User: The target is a surface antigen domain-containing protein from Zetaproteobacteria.

Target sequence: MKKRMFYALIGLFMIPVSGCQTAREPLSSDTILRSTLSGAEIDRYMDYTDEFHAQLALEYNQDKLPRHWENPVSHAIFTIIPTSSYQNASDQRCREFKADIFAGGNREVGSAIACRQPNGVWRIRH

Starting binder sequence: MSKIEKLKKEIAEVLEEAKKSDPKEAKKNLKEYIKALKIVLKIAETASAEDKKEILMALRSGLAVYEDYAEENDVDMDFSEIKKIIKKLEEMQ

Backbone model:
């Protein structure tokens, strides 16, 4: 326990070893990326580090400026571009955006609207 | 891979495992996660402005995952410590 806490910065593992043997779960359906890039064949190339990048883009990028990244495990290549910004009737900040993924020799593109929740997380507007 | 990228990867792995956990295991894992996040907060104090933003968004996303988990599974979980850590990160911005 204490040694695990001491090495948390390099190897933050709170998970029992038995949890590592299964196939990676898809991102939650309410994440920016899963909601926008919904093809079943690309799900295994995405993880929460990609969602963190998408959240950063919606929070901090100016309209029309892209965020590009590569997932270091799957090597999937992502782009997300906020395209316009407005406030909705509830005074939430909302943004239209485009997203794409290139993974496993395939490309998927999508677009959607996300709104900033009170907790500072962006979620897709349905 | 930079230290911040490794940190984000580890947070992502914890979140992915949390979604698989039964409620008893999830409460235990949350306590260990909070201990780790207190260390993350210390790292953030001297991190670059960009790294602070990345840590903040990872922690916000992580809290949302745990809150969704607790609601979906009808589990009583205490998120007050995570919210305090996030607030401290917001004040560093």
């Amino acid at each position: 326990m204490k040694k695990r806490m001491f090495y948390a910065l390099i190897g933050l593992f709170m998970i029992p070893v038995s949890g590592c043997q299964t196939a990676r779960e898809p991102l939650s359906s309410d994440t920016i990326l899963r909601s926008t890039l919904s093809g079943a064949e690309i799900d295994r190339y995405m993880d929460y580090t990609d969602e963190f990048h998408a959240q950063l883009a919606l929070e901090y990028n100016q309209d029309k400026l892209p965020r590009h990244w590569e997932n270091p495990v799957s090597h999937a290549i992502f782009t997300i571009i906020p395209t316009s910004s407005y406030q909705n009737a509830s005074d939430q900040r909302c943004r239209e955006f485009k997203a794409d993924i290139f993974a496993g020799g395939n490309r998927e593109v999508g677009s959607a609207i996300a709104c900033r929740q009170p907790n500072g997380v962006w979620r897709i507007r349905h | 891979m930079s230290k911040i990228e490794k940190l984000k990867k580890e947070i992502a792995e914890v979140l992915e495992e949390a979604k698989k956990s039964d409620p008893k295991e999830a409460k235990k894992n949350l306590k260990e996660y909070i201990k780790a996040l207190k260390i993350v907060l210390k790292i953030a104090e001297t991190a670059s402005a960009e790294d602070k933003k990345e840590i903040l968004m990872a922690l916000r996303s992580g809290l949302a995952v745990y809150e969704d988990y607790a609601e979906e599974n009808d589990v009583d979980m205490d998120f007050s410590e995570i919210k305090k850590i996030i607030k401290k990160l917001e004040e560093m911005q």

All structures and binding effects discussed here are computed predictions, not experimental findings.

What do the binder swaps E16K, K53E and M57F do?

Model: Predicted affinity falls sharply. In the parent sequence, E16 on helix 1 forms a salt bridge with target R24. On helix 3, K53 rests against target Y60, and M57 against Q55, L56 and E59. The variant reverses charges and puts a rigid ring in place of a flexible chain, but it cannot be placed reliably on the target, so the cause is unclear.

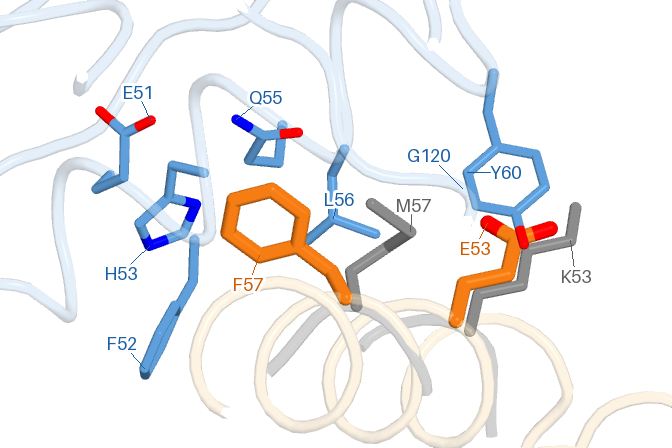
M57F and K53E overlaid on the earlier pose near target Q55, L56 and Y60, with old side chains gray, new ones orange and target residues blue. Here and below, any dashes link polar atoms that lie close in one sampled model; some don't hold up in repeat predictions, and the text doesn't count them.

User: What about E16W, K53L and A64M?

Model: This variant is predicted to bind far more weakly, and its position is uncertain. W16 cannot form the salt bridge to target R24, L53 changes the side chain facing Y60, and methionine needs more room than the alanine beside V121. Any of these could contribute.

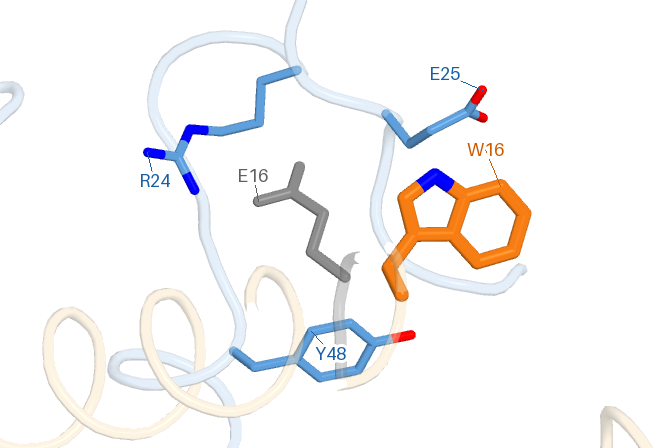
E16W superimposed on the earlier pose, with target R24, E25 and Y48.

User: And E25I and E32R in helix 2, with L56F in helix 3?

Model: The combination is predicted to be severely damaging. Binder E25 only grazes target P16, binder L56 grazes Y60, and E32 has no lasting partner. No dependable binding mode emerges, and such faint contacts do not explain why.

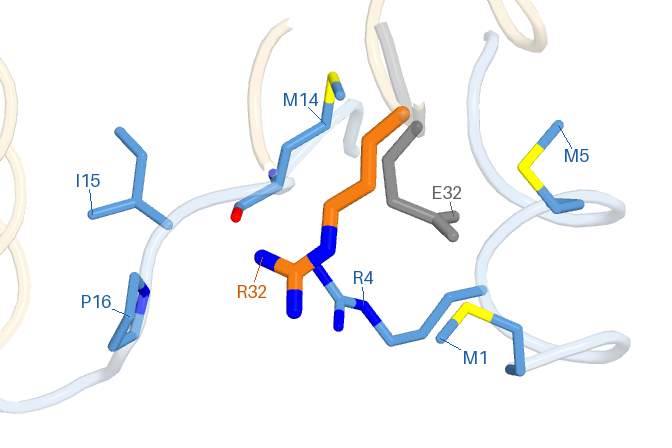
E32R overlaid on the earlier pose, with target M14, I15 and P16.

User: How do E32S, E54D and D68E fare?

Model: Predicted affinity drops steeply. Binder E54 lies against target L56 and pairs with R67, while D68 pairs with R123 near the like-charged D30. Both keep their charge but change their reach, which might disturb the fit. Without a trustworthy complex, that cannot be checked or separated from E32S.

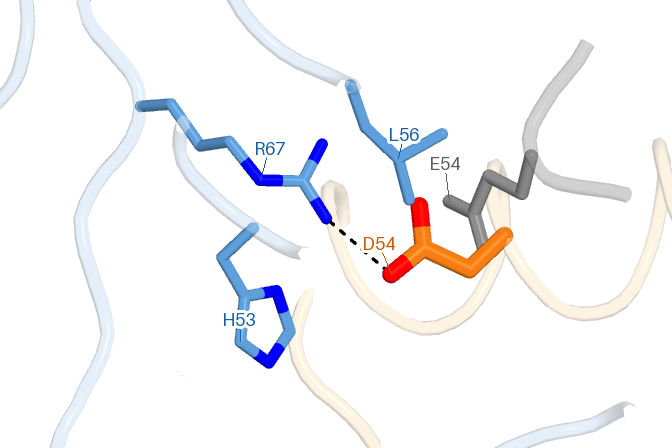
E54D with target H53, L56 and R67.

User: What happens with K8S and K19F, both in helix 1?

Model: Binding is predicted to be much weaker, with no settled placement. Binder K8 leans on target F52, and K19 hydrogen-bonds to S28. Serine offers little surface to an aromatic ring, and phenylalanine cannot make that hydrogen bond. Losing cover over F52 is a plausible cost, though not an isolated one.

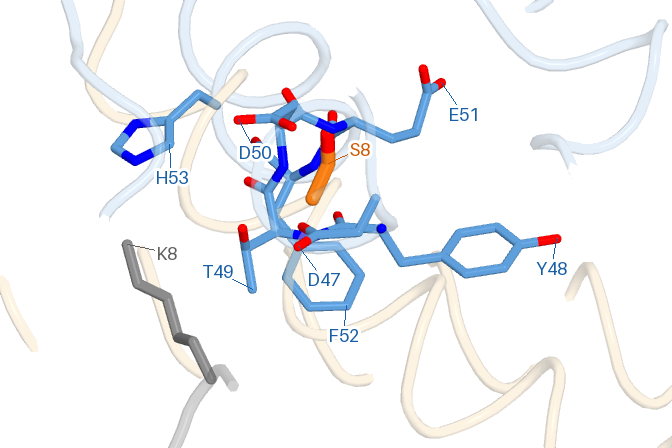
K8S superimposed on the earlier pose, with target T49, F52 and H53.

User: What about E10V with R60L?

Model: Predicted affinity falls a long way. Binder E10 touches target L12. R60 forms a salt bridge with target E59 and lies against G120, near the positive R116. Leucine would remove the attraction and the repulsion alike, but the variant's placement is too uncertain to weigh them.

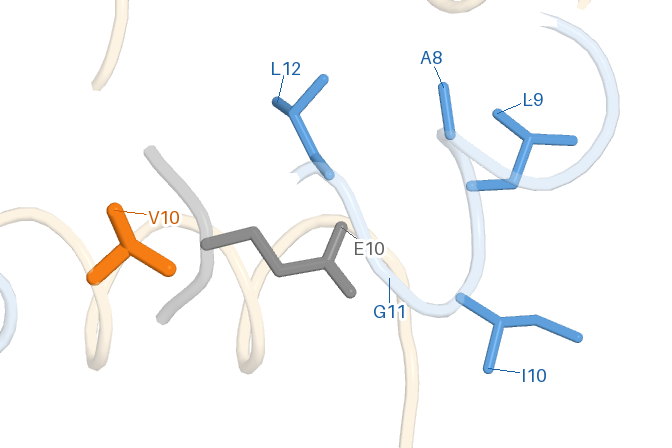
E10V overlaid on the earlier pose, with target L9, I10 and L12.

User: And K9G, I39L and A64L?

Model: These swaps are predicted to be highly damaging, leaving no credible complex. Binder K9 just brushes target T49 and V73, I39 has no regular contact, and A64 sits against V121. As with A64M, a larger side chain might crowd that spot, but glycine could also loosen helix 1.

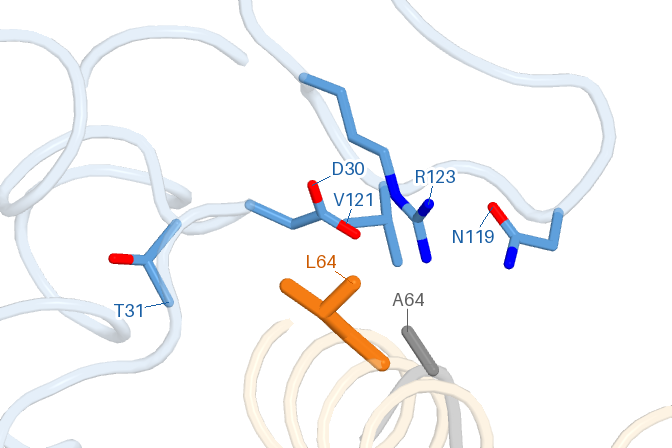
A64L with target N119, V121 and R123.

User: What do E10G and L30D do?

Model: The variant is predicted to bind much more weakly and has no well-defined position. Glycine removes the side chain touching target L12, while binder L30 in helix 2 has no stable target contact. Glycine and aspartate both suit helices poorly, so the trouble may lie in the binder's own fold.

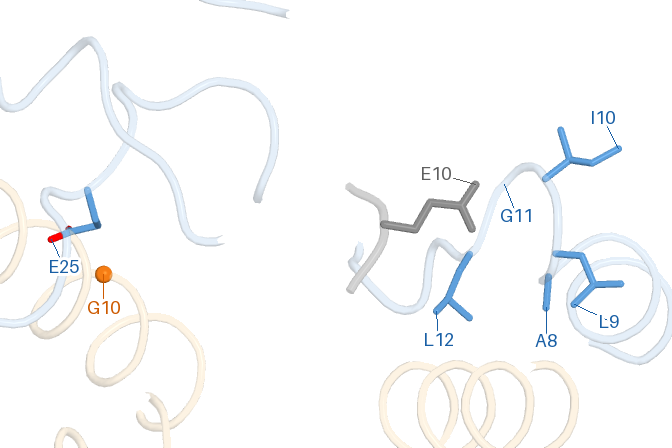
E10G superimposed on the earlier pose, with target L9, I10 and L12.

User: How about E5H in helix 1 with K31I in helix 2?

Model: There is a large fall in predicted affinity. Neither original residue touches the target consistently, and the variant cannot be positioned with confidence, so the contacts offer no explanation. The starting binder remains the parent sequence.

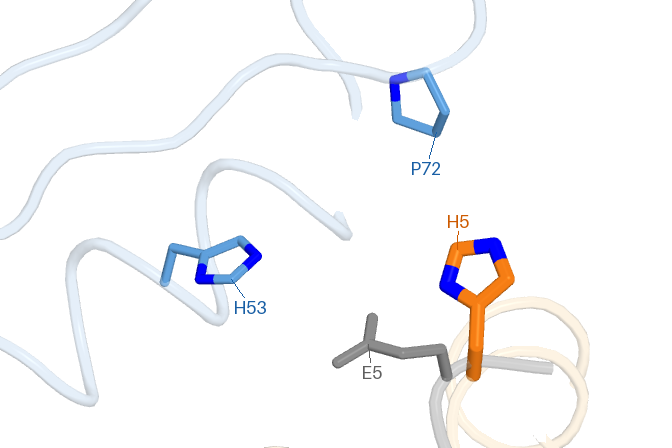
E5H with target H53 and P72.

User: What comes of E13Y and S61L?

Model: The pair is predicted to be tolerated, with affinity about level. Binder position 13 stays out of contact. On helix 3, S61 touches target F52, and leucine extends that contact to E51. The binder also shifts, losing the hydrogen bond from K19 to target S28 and bringing E72 near the like-charged target D30. These effects may cancel, and the swaps are not kept.

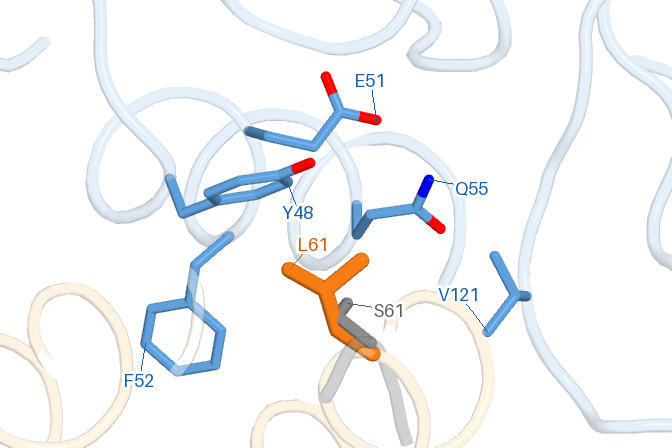
S61L with target E51, F52 and Q55.

User: What about M1I and K8F?

Model: Predicted affinity rises, and this variant becomes the parent sequence. Where binder K8 touches only target F52, F8 nestles against T49, F52, H53 and L56. An aromatic ring suits this largely nonpolar helical surface and is the likelier contributor, since I1 in the terminal loop makes less contact with target P72 than M1 does. Neither swap is tested alone, however. As the binder repositions, E5 gains a hydrogen bond to target H53, and E72 approaches target D30.

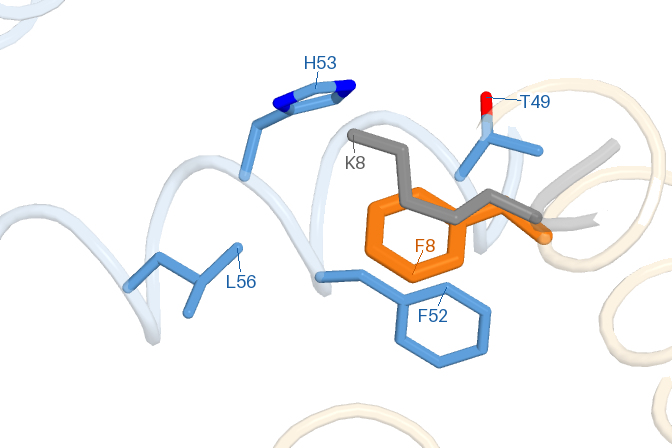
K8F with target T49, F52, H53 and L56.

User: And A18L, K53R and D76E?

Model: Together they are predicted to be advantageous, and all three carry forward. Binder R53 rests on target Y60 just as lysine does, and its flat guanidinium group may suit the ring better. Position 18 in helix 1 and position 76 in a loop have no persistent target contact before or after. With the same partners throughout, the source of the gain is unresolved.

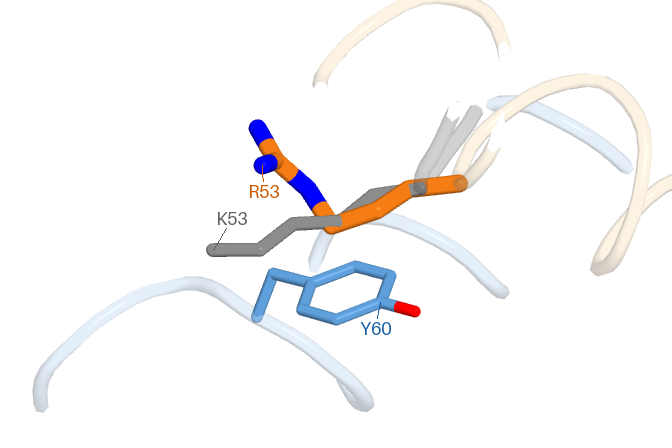
K53R with target Y60.

User: What do I1M and S61V do?

Model: This variant is predicted to bind more tightly and becomes the parent sequence. The restored M1 contacts target P72, as I1 does in the preceding complex. V61 keeps serine's contact with target F52 and adds Q55, with some movement of the binder. A compact nonpolar side chain may fill this space well. The larger leucine brought no net gain, but it came in another background with another partner swap, so valine's share is uncertain.

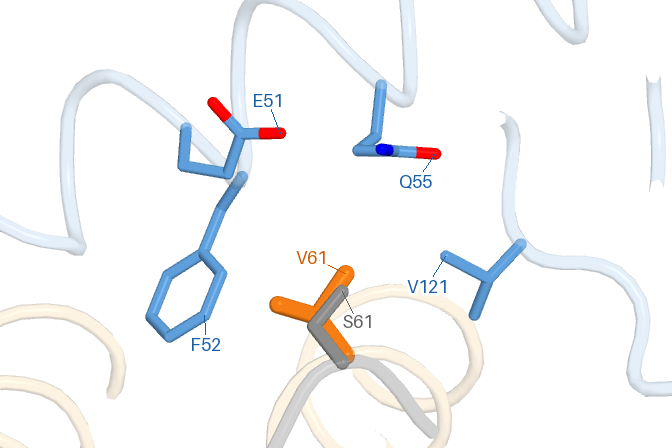
S61V with target E51, F52, Q55 and V121.

User: How do V14Y and E16K fare?

Model: Predicted affinity hardly moves, so the parent sequence stays. Binder position 14 has no lasting contact with either side chain. E16 now lies against target Y48, and lysine only skims that ring as the binder shifts. This suggests that a negative charge at 16 is dispensable here, although E16K was also part of the first variant, in a different background.

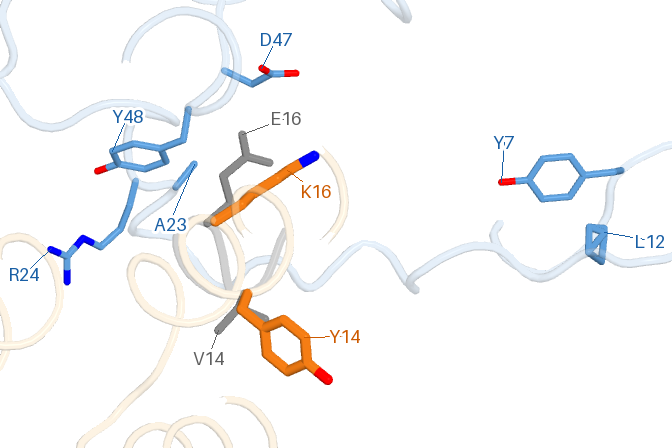
E16K and V14Y with target L12, R24 and Y48.

User: What about E10D and E67K?

Model: Both together are predicted to be tolerated, without a gain, and are not retained. The binder moves, D10 picks up a glancing contact with target I10, and K67 on helix 3 loses glutamate's faint touch on N119. Both positions appear peripheral in this complex.

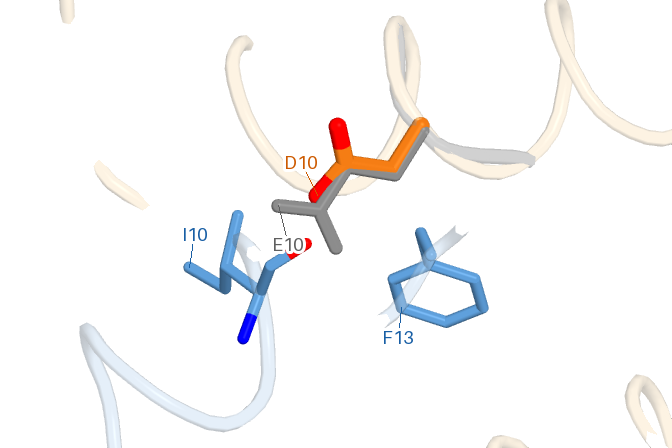
E10D with target I10 and F13, the old binder overlaid on the new pose.

User: And A36P with E54K?

Model: Binding is predicted to be about as tight as before, and the parent sequence stands. Binder K54 still lies against target L56, but the salt bridge to R67 becomes a pairing of like charges. P36 in helix 2 gains contact with target F6. In the shifted complex, binder L7 meets target L9, while K19 touches target E25 and hydrogen-bonds to the backbone of P26. The contacts from binder E5 to H53 and E16 to Y48 disappear. The gains may offset the losses, or the salt bridge may matter little.

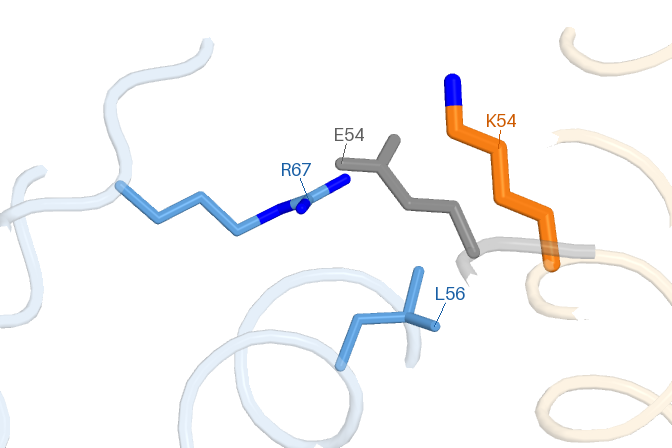
E54K with target L56 and R67.

User: What happens with Y33T and V65I?

Model: Predicted affinity is essentially unchanged, and neither swap is kept. Binder position 33 in helix 2 stays clear of the target. Despite a shift, I65 on helix 3 meets target Y48 just as valine does, suggesting that either branched nonpolar side chain serves.

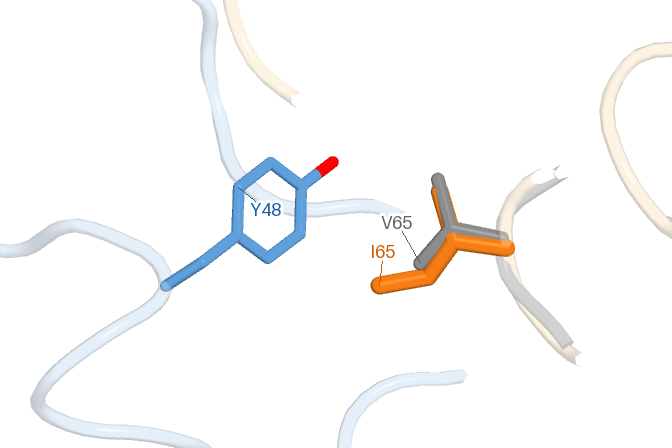
V65I with target Y48.

User: Which design is best overall, and what does this target want from a binder?

Model: The best carries K8F, A18L, K53R, S61V and D76E. It is predicted to bind far more tightly than the start, with a confidently modelled interface.

Final sequence: MSKIEKLFKEIAEVLEELKKSDPKEAKKNLKEYIKALKIVLKIAETASAEDKREILMALRVGLAVYEDYAEENDVEMDFSEIKKIIKKLEEMQ

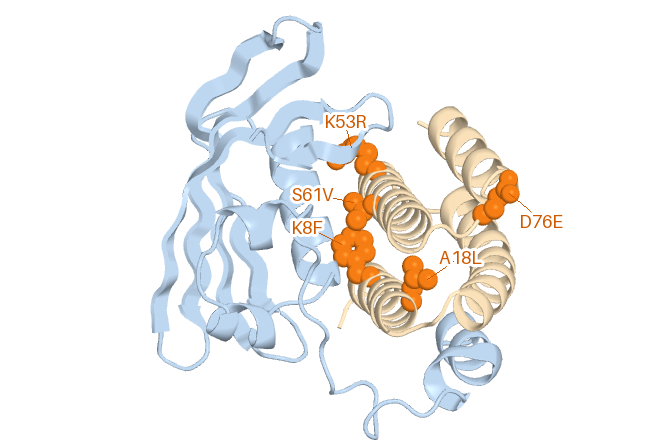
The whole final complex, with the target pale blue, the binder pale orange and side chains that differ from the start as orange spheres.

The predictions favor nonpolar cover over the target's helical surface from Y48 to Y60, supplied by binder helices 1 and 3. Target F52 is central, surrounded by binder F8, I11, L15, A58 and V61. An aromatic ring at 8 and a compact hydrophobic residue at 61 both appear in improved variants, though always alongside other swaps. Target Y48 takes binder A12, L15, E16 and valine or isoleucine at 65. Binder M57 spans target Q55, L56 and E59, and a long positive side chain at 53 lies against Y60.

Polar contacts border this patch: binder E5 with target H53, E54 with R67, and D68 with R123. The first two can be lost without a net predicted cost when other contacts form. Like charges persist between binder R60 and target R116, and from binder D68 and E72 to target D30, with no evidence that removing them helps.

The predictions argue for caution with serine at 8, bulk at 64 beside target V121, and glycine in helix 1. Each appears only in multi-swap variants of the starting binder with much weaker predicted binding, so none is established as the cause.